# Mutating an antibody Fv against a Rhizobiaceae toxin

The antibody covered a mixed surface on its target, a toxin from Rhizobiaceae: a helical stretch rich in aromatic and acidic side chains, together with neighbouring strands and loops bearing histidine, arginine and methionine.

Target sequence: MKTLIFAPKATADIDHIYDYTDETWGYNQAEEYTFGIRDFCRALSLGERSGRKIDQIKRGYRALAYGSHFIVYRETPTTISIIRVLHQRMNIGGHL

Starting Fv: VH: EVTLKESGPALVKPTQTLTLTCTFSGFSLSAKGVLAGWIRQPPGKALEWLANINNEDKKTYNPSLKNRLTISKDTSKNQVVLTMTNMDPVDTATYYCARGELIPFDVWGQGTMVTVSS VL: DIQMTQSPSSLSASVGDRVTITCLASEDIRSFLAWYQQKPGKAPKLLIYAADYLLSGVPSRFSGSGSGTDYTLTISSLQPEDFATYYCQQYKRLPWTFGGGTKVEIK

In silico complex, binder last:
Amino acid sequence: MKTLIFAPKATADIDHIYDYTDETWGYNQAEEYTFGIRDFCRALSLGERSGRKIDQIKRGYRALAYGSHFIVYRETPTTISIIRVLHQRMNIGGHL
Amino acid sequence: EVTLKESGPALVKPTQTLTLTCTFSGFSLSAKGVLAGWIRQPPGKALEWLANINNEDKKTYNPSLKNRLTISKDTSKNQVVLTMTNMDPVDTATYYCARGELIPFDVWGQGTMVTVSS
Amino acid sequence: DIQMTQSPSSLSASVGDRVTITCLASEDIRSFLAWYQQKPGKAPKLLIYAADYLLSGVPSRFSGSGSGTDYTLTISSLQPEDFATYYCQQYKRLPWTFGGGTKVEIK
């Protein structure tokens, strides 16, 4: 099991997703979707899931799809660092 | 590829009810996180949000057009419908449908011009 | 309702110029702010949401910034295809509201 770390911008990304979903769908949908994001992040730390390498965008980064978003992270032998949670329609490279 | 197309009358008389249909292609209105909406733009003027409907049938309306708007969807036809009652010449505008998937409106139809006159 | 005040209403610029458009919200919208580009006779195109999240396919010369009530769209080096009207929109709270638009014209 690797240590799971959230960068401040990743936390802000998740907060924005929560608030938008809460306003537009409601509390239950916001809780469910953002809990799913955090569950996928936990699965990365447990080795149960792995993302695709995105070295052509930024060397050493990986992305895992969840719903409409990519979980963008880095991995070391001991850590999973969640860098951003970005919508699949975004220019991801411009935000790393 | 996701596309949206508005359809409805180009000309409406004052007091009549406008019905506009937006047909989605390449995407399901039932998909999780989908929001469909209607926005209008009078000639040479700014955009005005009208109504939203999400994949769970939650409907929201611009309160400035209170009691004149109804939004609905037919998921079997992949369509969203807007009705607007008691049309007036000031309602002359291009009407757009648009969608977002857990983001603001990222795909828009081309728009349909509706003229309200005698 | 959250009022969006956009300035300037129009501007003239040359190719290569740096262009700055501002949008002021009547209350804190916590970066729930989108920018759209609209060319004549066309539907709006989403450029940026969450104040600074750039959409795929949008040129990197476009950037957004700001927080709280004050937001800015910047075009670092204006290109011929960038002459259009730009709108901000808040999506912090319903009803969603747009700014009045900024028309960017060739000088």

Binder residues are marked HC (heavy chain) or LC (light chain), and unmarked residues belong to the toxin. Numbering is sequential along each chain. All structures and outcomes here were computed, and none was tested experimentally.

## Trial 1

Combining HC Ile103 to Glu, LC Tyr49 to Trp and LC Tyr53 to Phe ranked far worse than the start, which remained the working design. HC Ile103 had rested against His87 and Arg89, both LC tyrosines had touched Met90, and LC Tyr53 had hydrogen-bonded to Asp13. The mutant could not be placed reliably on the toxin, so its contacts were unknown and no single mutation could be blamed.

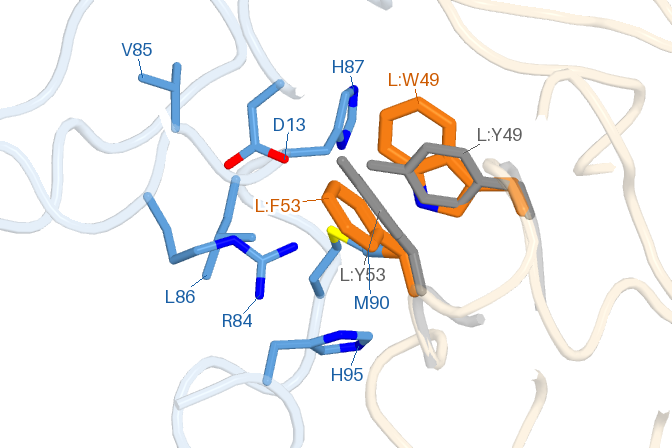
LC Tyr53 to Phe and LC Tyr49 to Trp near toxin Asp13 and Met90, with old side chains gray, new ones orange and toxin residues blue. Throughout, dashed lines are the polar contacts of just the one model drawn; some don't hold up in repeat predictions, and the text doesn't count them.

## Trial 2

HC Lys58 to Ser, HC Glu101 to Leu and LC Lys92 to His together ranked lower. The short HC Ser58 lost contact with Trp25, and HC Leu101 lacked the polar group that had hydrogen-bonded to Ser68. Either loss may have mattered, while LC position 92 only grazed Glu23 before and after.

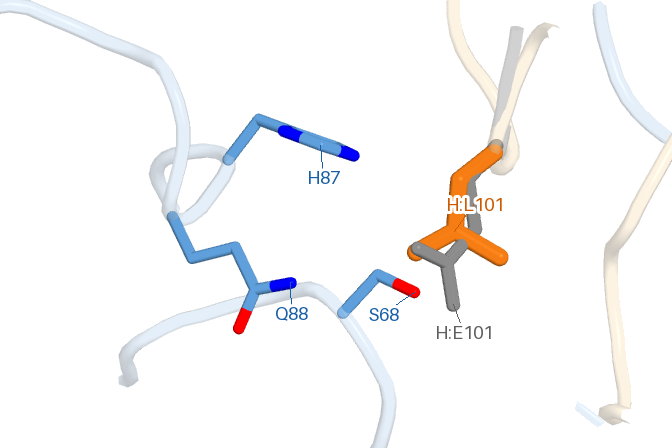
HC Glu101 to Leu beside toxin Ser68 and His87.

## Trial 3

With HC Gly33 to Phe and LC Phe32 to Leu, the Fv ranked better and became the working design. HC Gly33 had hardly reached Trp25, whereas the new ring lay against Thr21, Trp25, Gln29 and Tyr33. LC Leu32 kept contact with His16 but gave up Asp19 and Tyr20. Filling space beside the toxin's aromatic rings plausibly outweighed that loss, although neither mutation was tried alone.

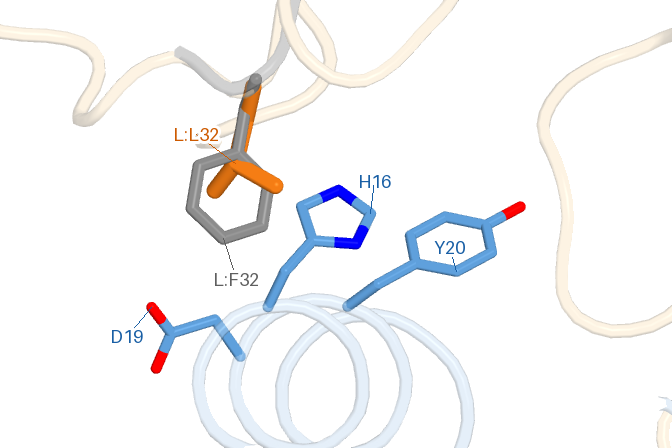
LC Phe32 to Leu beside toxin His16, Asp19 and Tyr20.

## Trial 4

LC Lys92 to Arg ranked about the same and was not kept. Both positive side chains merely brushed Glu23, and neither formed a salt bridge with it.

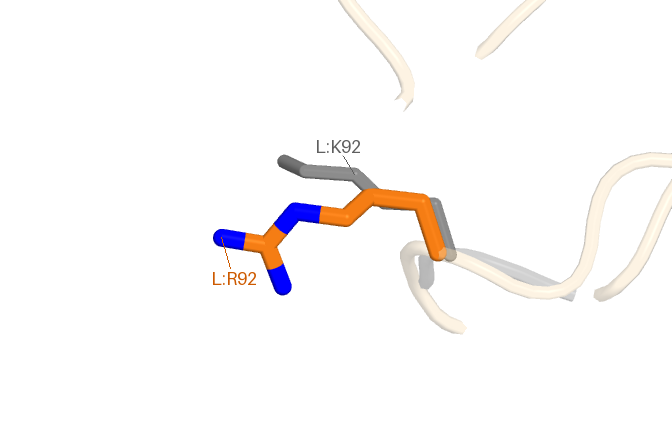
LC Lys92 to Arg, with no toxin residue close enough to draw.

## Trial 5

LC Leu94 to Phe ranked higher and joined the working design. The backbone hydrogen bond to Glu23 persisted, and the larger side chain now also leaned on that residue. Even a charged residue has carbon atoms that a ring can cover, which may explain the gain. Elsewhere, HC Pro104 met Tyr20 and HC Glu101 rearranged its hydrogen bonds.

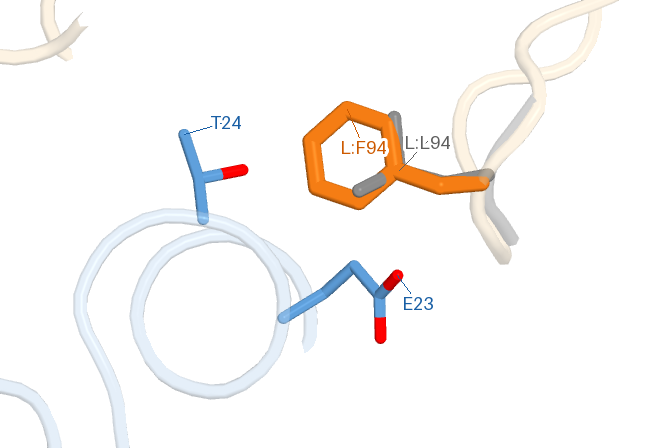
LC Leu94 to Phe beside toxin Glu23 and Thr24.

## Trial 6

The combination of HC Phe33 to Trp, HC Glu56 to Leu and LC Leu32 to Asp ranked worse. HC Trp33 touched more of the toxin, but HC Leu56, while reaching Trp25, lost the hydrogen bond to Gln29. LC Asp32 largely withdrew from His16 and Asp19, perhaps repelled by the latter's negative charge.

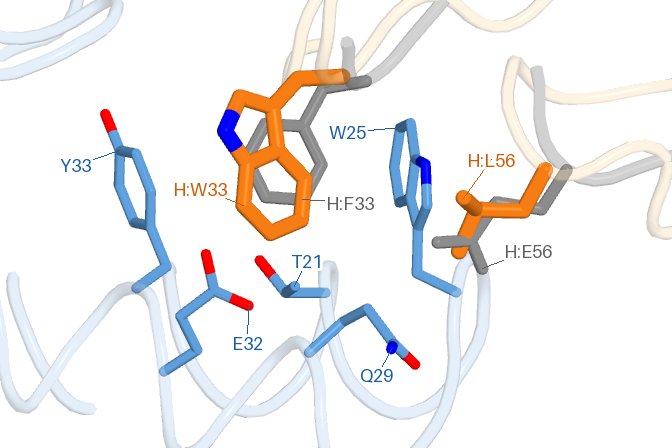
HC Phe33 to Trp and HC Glu56 to Leu near toxin Trp25, Gln29 and Tyr33.

## Trial 7

LC Tyr53 to Glu ranked lower than the working design. It gained a salt bridge with Arg84, but replaced a hydrogen bond to Asp13 with a close approach of two negative charges. That repulsion may have contributed, as may the loss of the salt bridge between HC Lys32 and toxin Glu32.

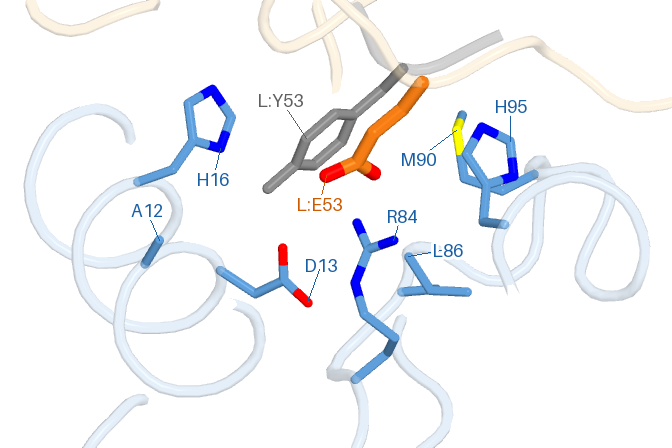
LC Tyr53 to Glu near toxin Asp13, Arg84 and Met90.

## Trial 8

Pairing HC Asn55 to Glu with LC Ser31 to Thr gave a design that ranked worse. HC Glu55 retained the hydrogen bond to Trp25, and LC Thr31 gained one to His16, so the local contacts did not explain the decline.

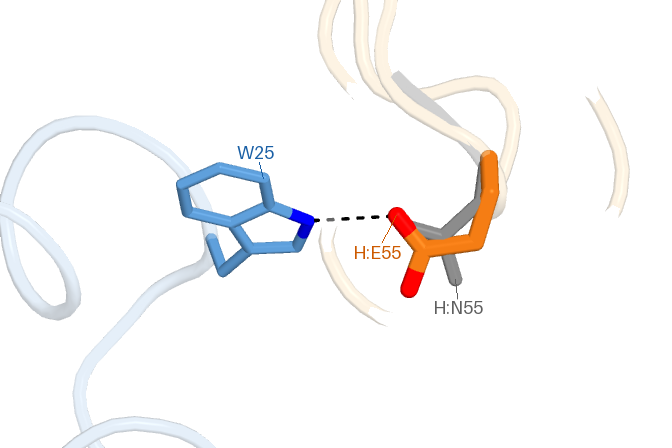
HC Asn55 to Glu beside toxin Trp25.

## Trial 9

LC Asp52 to Gln ranked far lower. The aspartate had only skimmed His95, and the glutamine made a backbone hydrogen bond to it. Removing the negative charge may have been costly, but these contacts did not account for so large a drop.

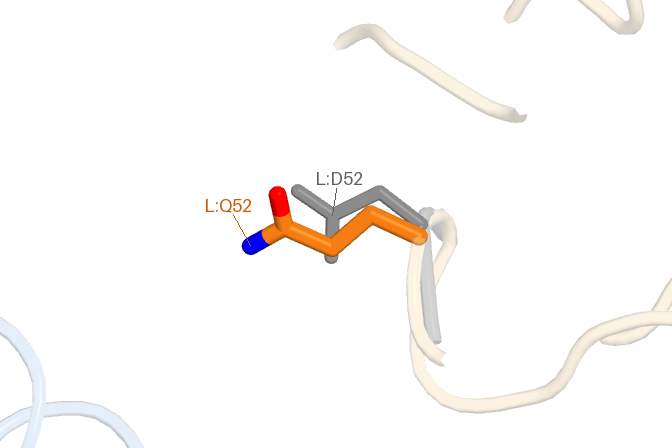
LC Asp52 to Gln, with no toxin residue near enough to show.

## Trial 10

After HC Asn55 to Tyr, the design ranked far worse. The ring lay against Trp25 and hydrogen-bonded to Gln29, but the original hydrogen bond to Trp25 vanished. So did those from HC Asn54 and HC Lys58 to the toxin backbone, suggesting that the bulkier residue unsettled the loop.

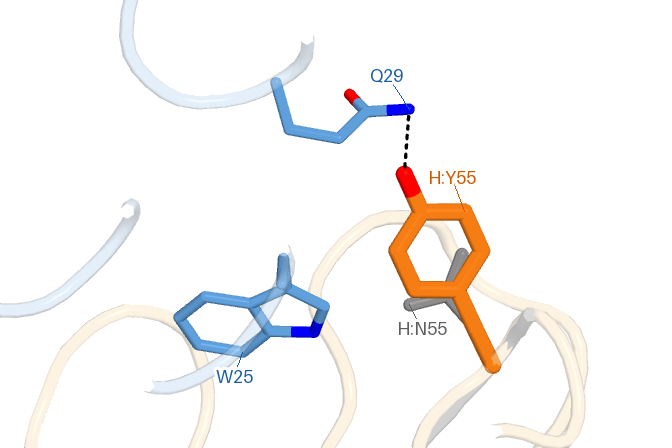
HC Asn55 to Tyr beside toxin Trp25 and Gln29.

## Trial 11

HC Phe33 to Ser with HC Leu35 to Ile ranked far lower. HC Ile35 preserved the contacts with Thr24 and Trp25, whereas HC Ser33 lost toxin Tyr33 and scarcely reached Trp25. Losing the ring was the likelier cause, in line with trial 3, though it was not isolated.

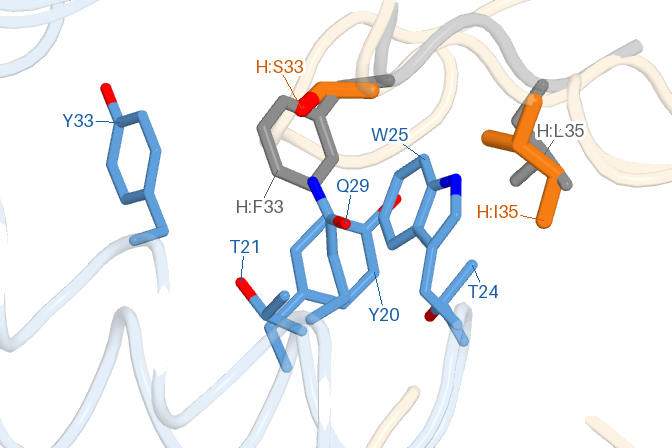
HC Leu35 to Ile and HC Phe33 to Ser near toxin Thr24, Trp25 and Tyr33.

## Trial 12

LC Tyr53 to His ranked worse. Histidine kept both the hydrogen bond to Asp13 and the contact with Met90, leaving no clear local explanation. Farther away, HC Lys32 parted from toxin Glu32, and HC Pro104 from Tyr20.

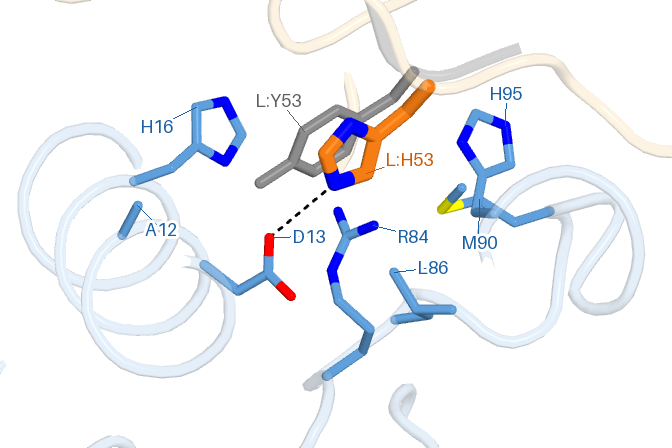
LC Tyr53 to His near toxin Asp13 and Met90.

## Trial 13

Together, LC Tyr49 to Gln, LC Tyr53 to Glu and LC Leu54 to Asn ranked better, and all three entered the working design. LC Gln49 stayed against Met90 but left His16, and LC Asn54 preserved the backbone hydrogen bonds to Asn91 and His95. LC Glu53 again paired with Arg84 despite nearby Asp13, and LC Asp52 gained a salt bridge with Lys9. Because LC Glu53 alone had ranked lower, its value appeared to depend on its neighbours. A slimmer residue at LC position 49 may have let the loop settle differently.

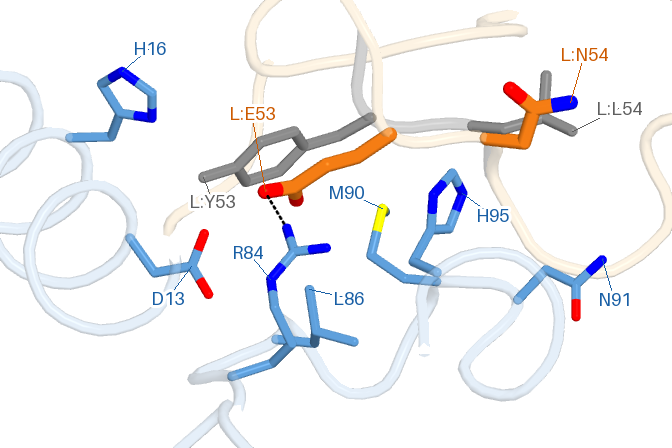
LC Tyr53 to Glu and LC Leu54 to Asn near toxin Asp13, Arg84, Asn91 and His95.

## Trial 14

The reversion LC Asn54 to Leu left the ranking essentially unchanged, so the asparagine stayed. Both residues bonded to Asn91 and His95 through their backbone, which probably made the side chain unimportant. This suggested that the preceding gain came from LC Gln49, alone or with LC Glu53.

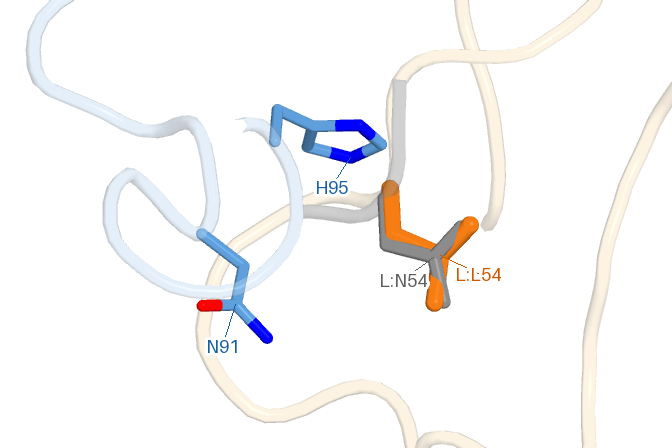
LC Asn54 to Leu beside toxin Asn91 and His95.

## Trial 15

HC Leu102 to His, HC Ile103 to Leu and LC Ser31 to Asn ranked about level with the working design and were not adopted. HC His102 gained hydrogen bonds to Thr21 and Ser68 but lost contact with Trp25. HC Leu103 reproduced the isoleucine's contacts, while LC Asn31 drew back from His16. The gains and losses may have cancelled.

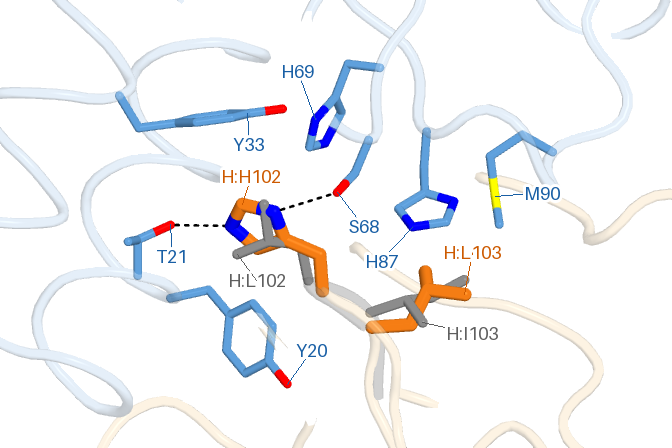
HC Leu102 to His and HC Ile103 to Leu near toxin Tyr20, Thr21, Ser68 and His87.

## What the predictions favor

The best design came from trial 13 and ranked far better than the start, with a confidently predicted interface. It carried HC Phe33, LC Leu32, LC Gln49, LC Glu53, LC Asn54 and LC Phe94.

Final Fv: VH: EVTLKESGPALVKPTQTLTLTCTFSGFSLSAKFVLAGWIRQPPGKALEWLANINNEDKKTYNPSLKNRLTISKDTSKNQVVLTMTNMDPVDTATYYCARGELIPFDVWGQGTMVTVSS VL: DIQMTQSPSSLSASVGDRVTITCLASEDIRSLLAWYQQKPGKAPKLLIQAADENLSGVPSRFSGSGSGTDYTLTISSLQPEDFATYYCQQYKRFPWTFGGGTKVEIK

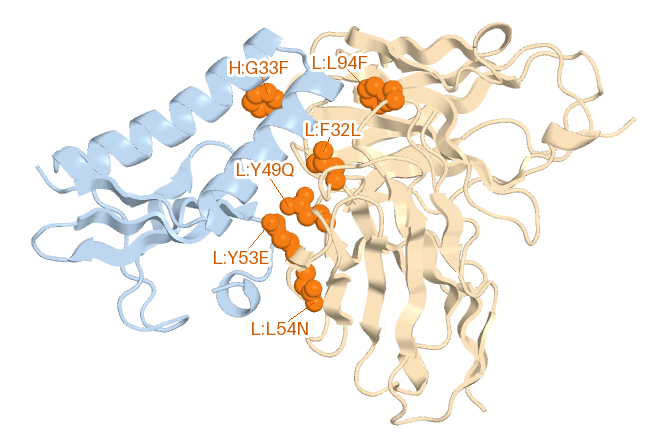
The final complex, with the toxin pale blue, the binder pale orange and side chains that differ from the start as orange spheres.

Along the toxin's helical face, the predictions favor aromatic rings at HC 33, against Trp25 and Tyr33, and at LC 94, against Glu23 and Thr24. HC Leu35 and HC Leu102 add nonpolar cover around Trp25, while LC Tyr91 and LC Trp96 cover Tyr20. Compact polar residues at HC 54 and HC 55 supply hydrogen bonds alongside.

Across the rest of the site, they favor a branched nonpolar residue at HC 103 and acids facing the toxin's positive charges: HC Asp106 with Arg89, LC Asp52 with Lys9 and, in the company of LC Gln49, LC Glu53 with Arg84. LC 54 works through its backbone and accepts either Leu or Asn.

The changes to avoid are a bulky ring at HC 55, Gln in place of the acid at LC 52, Glu or His alone at LC 53, and probably a small residue at HC 33.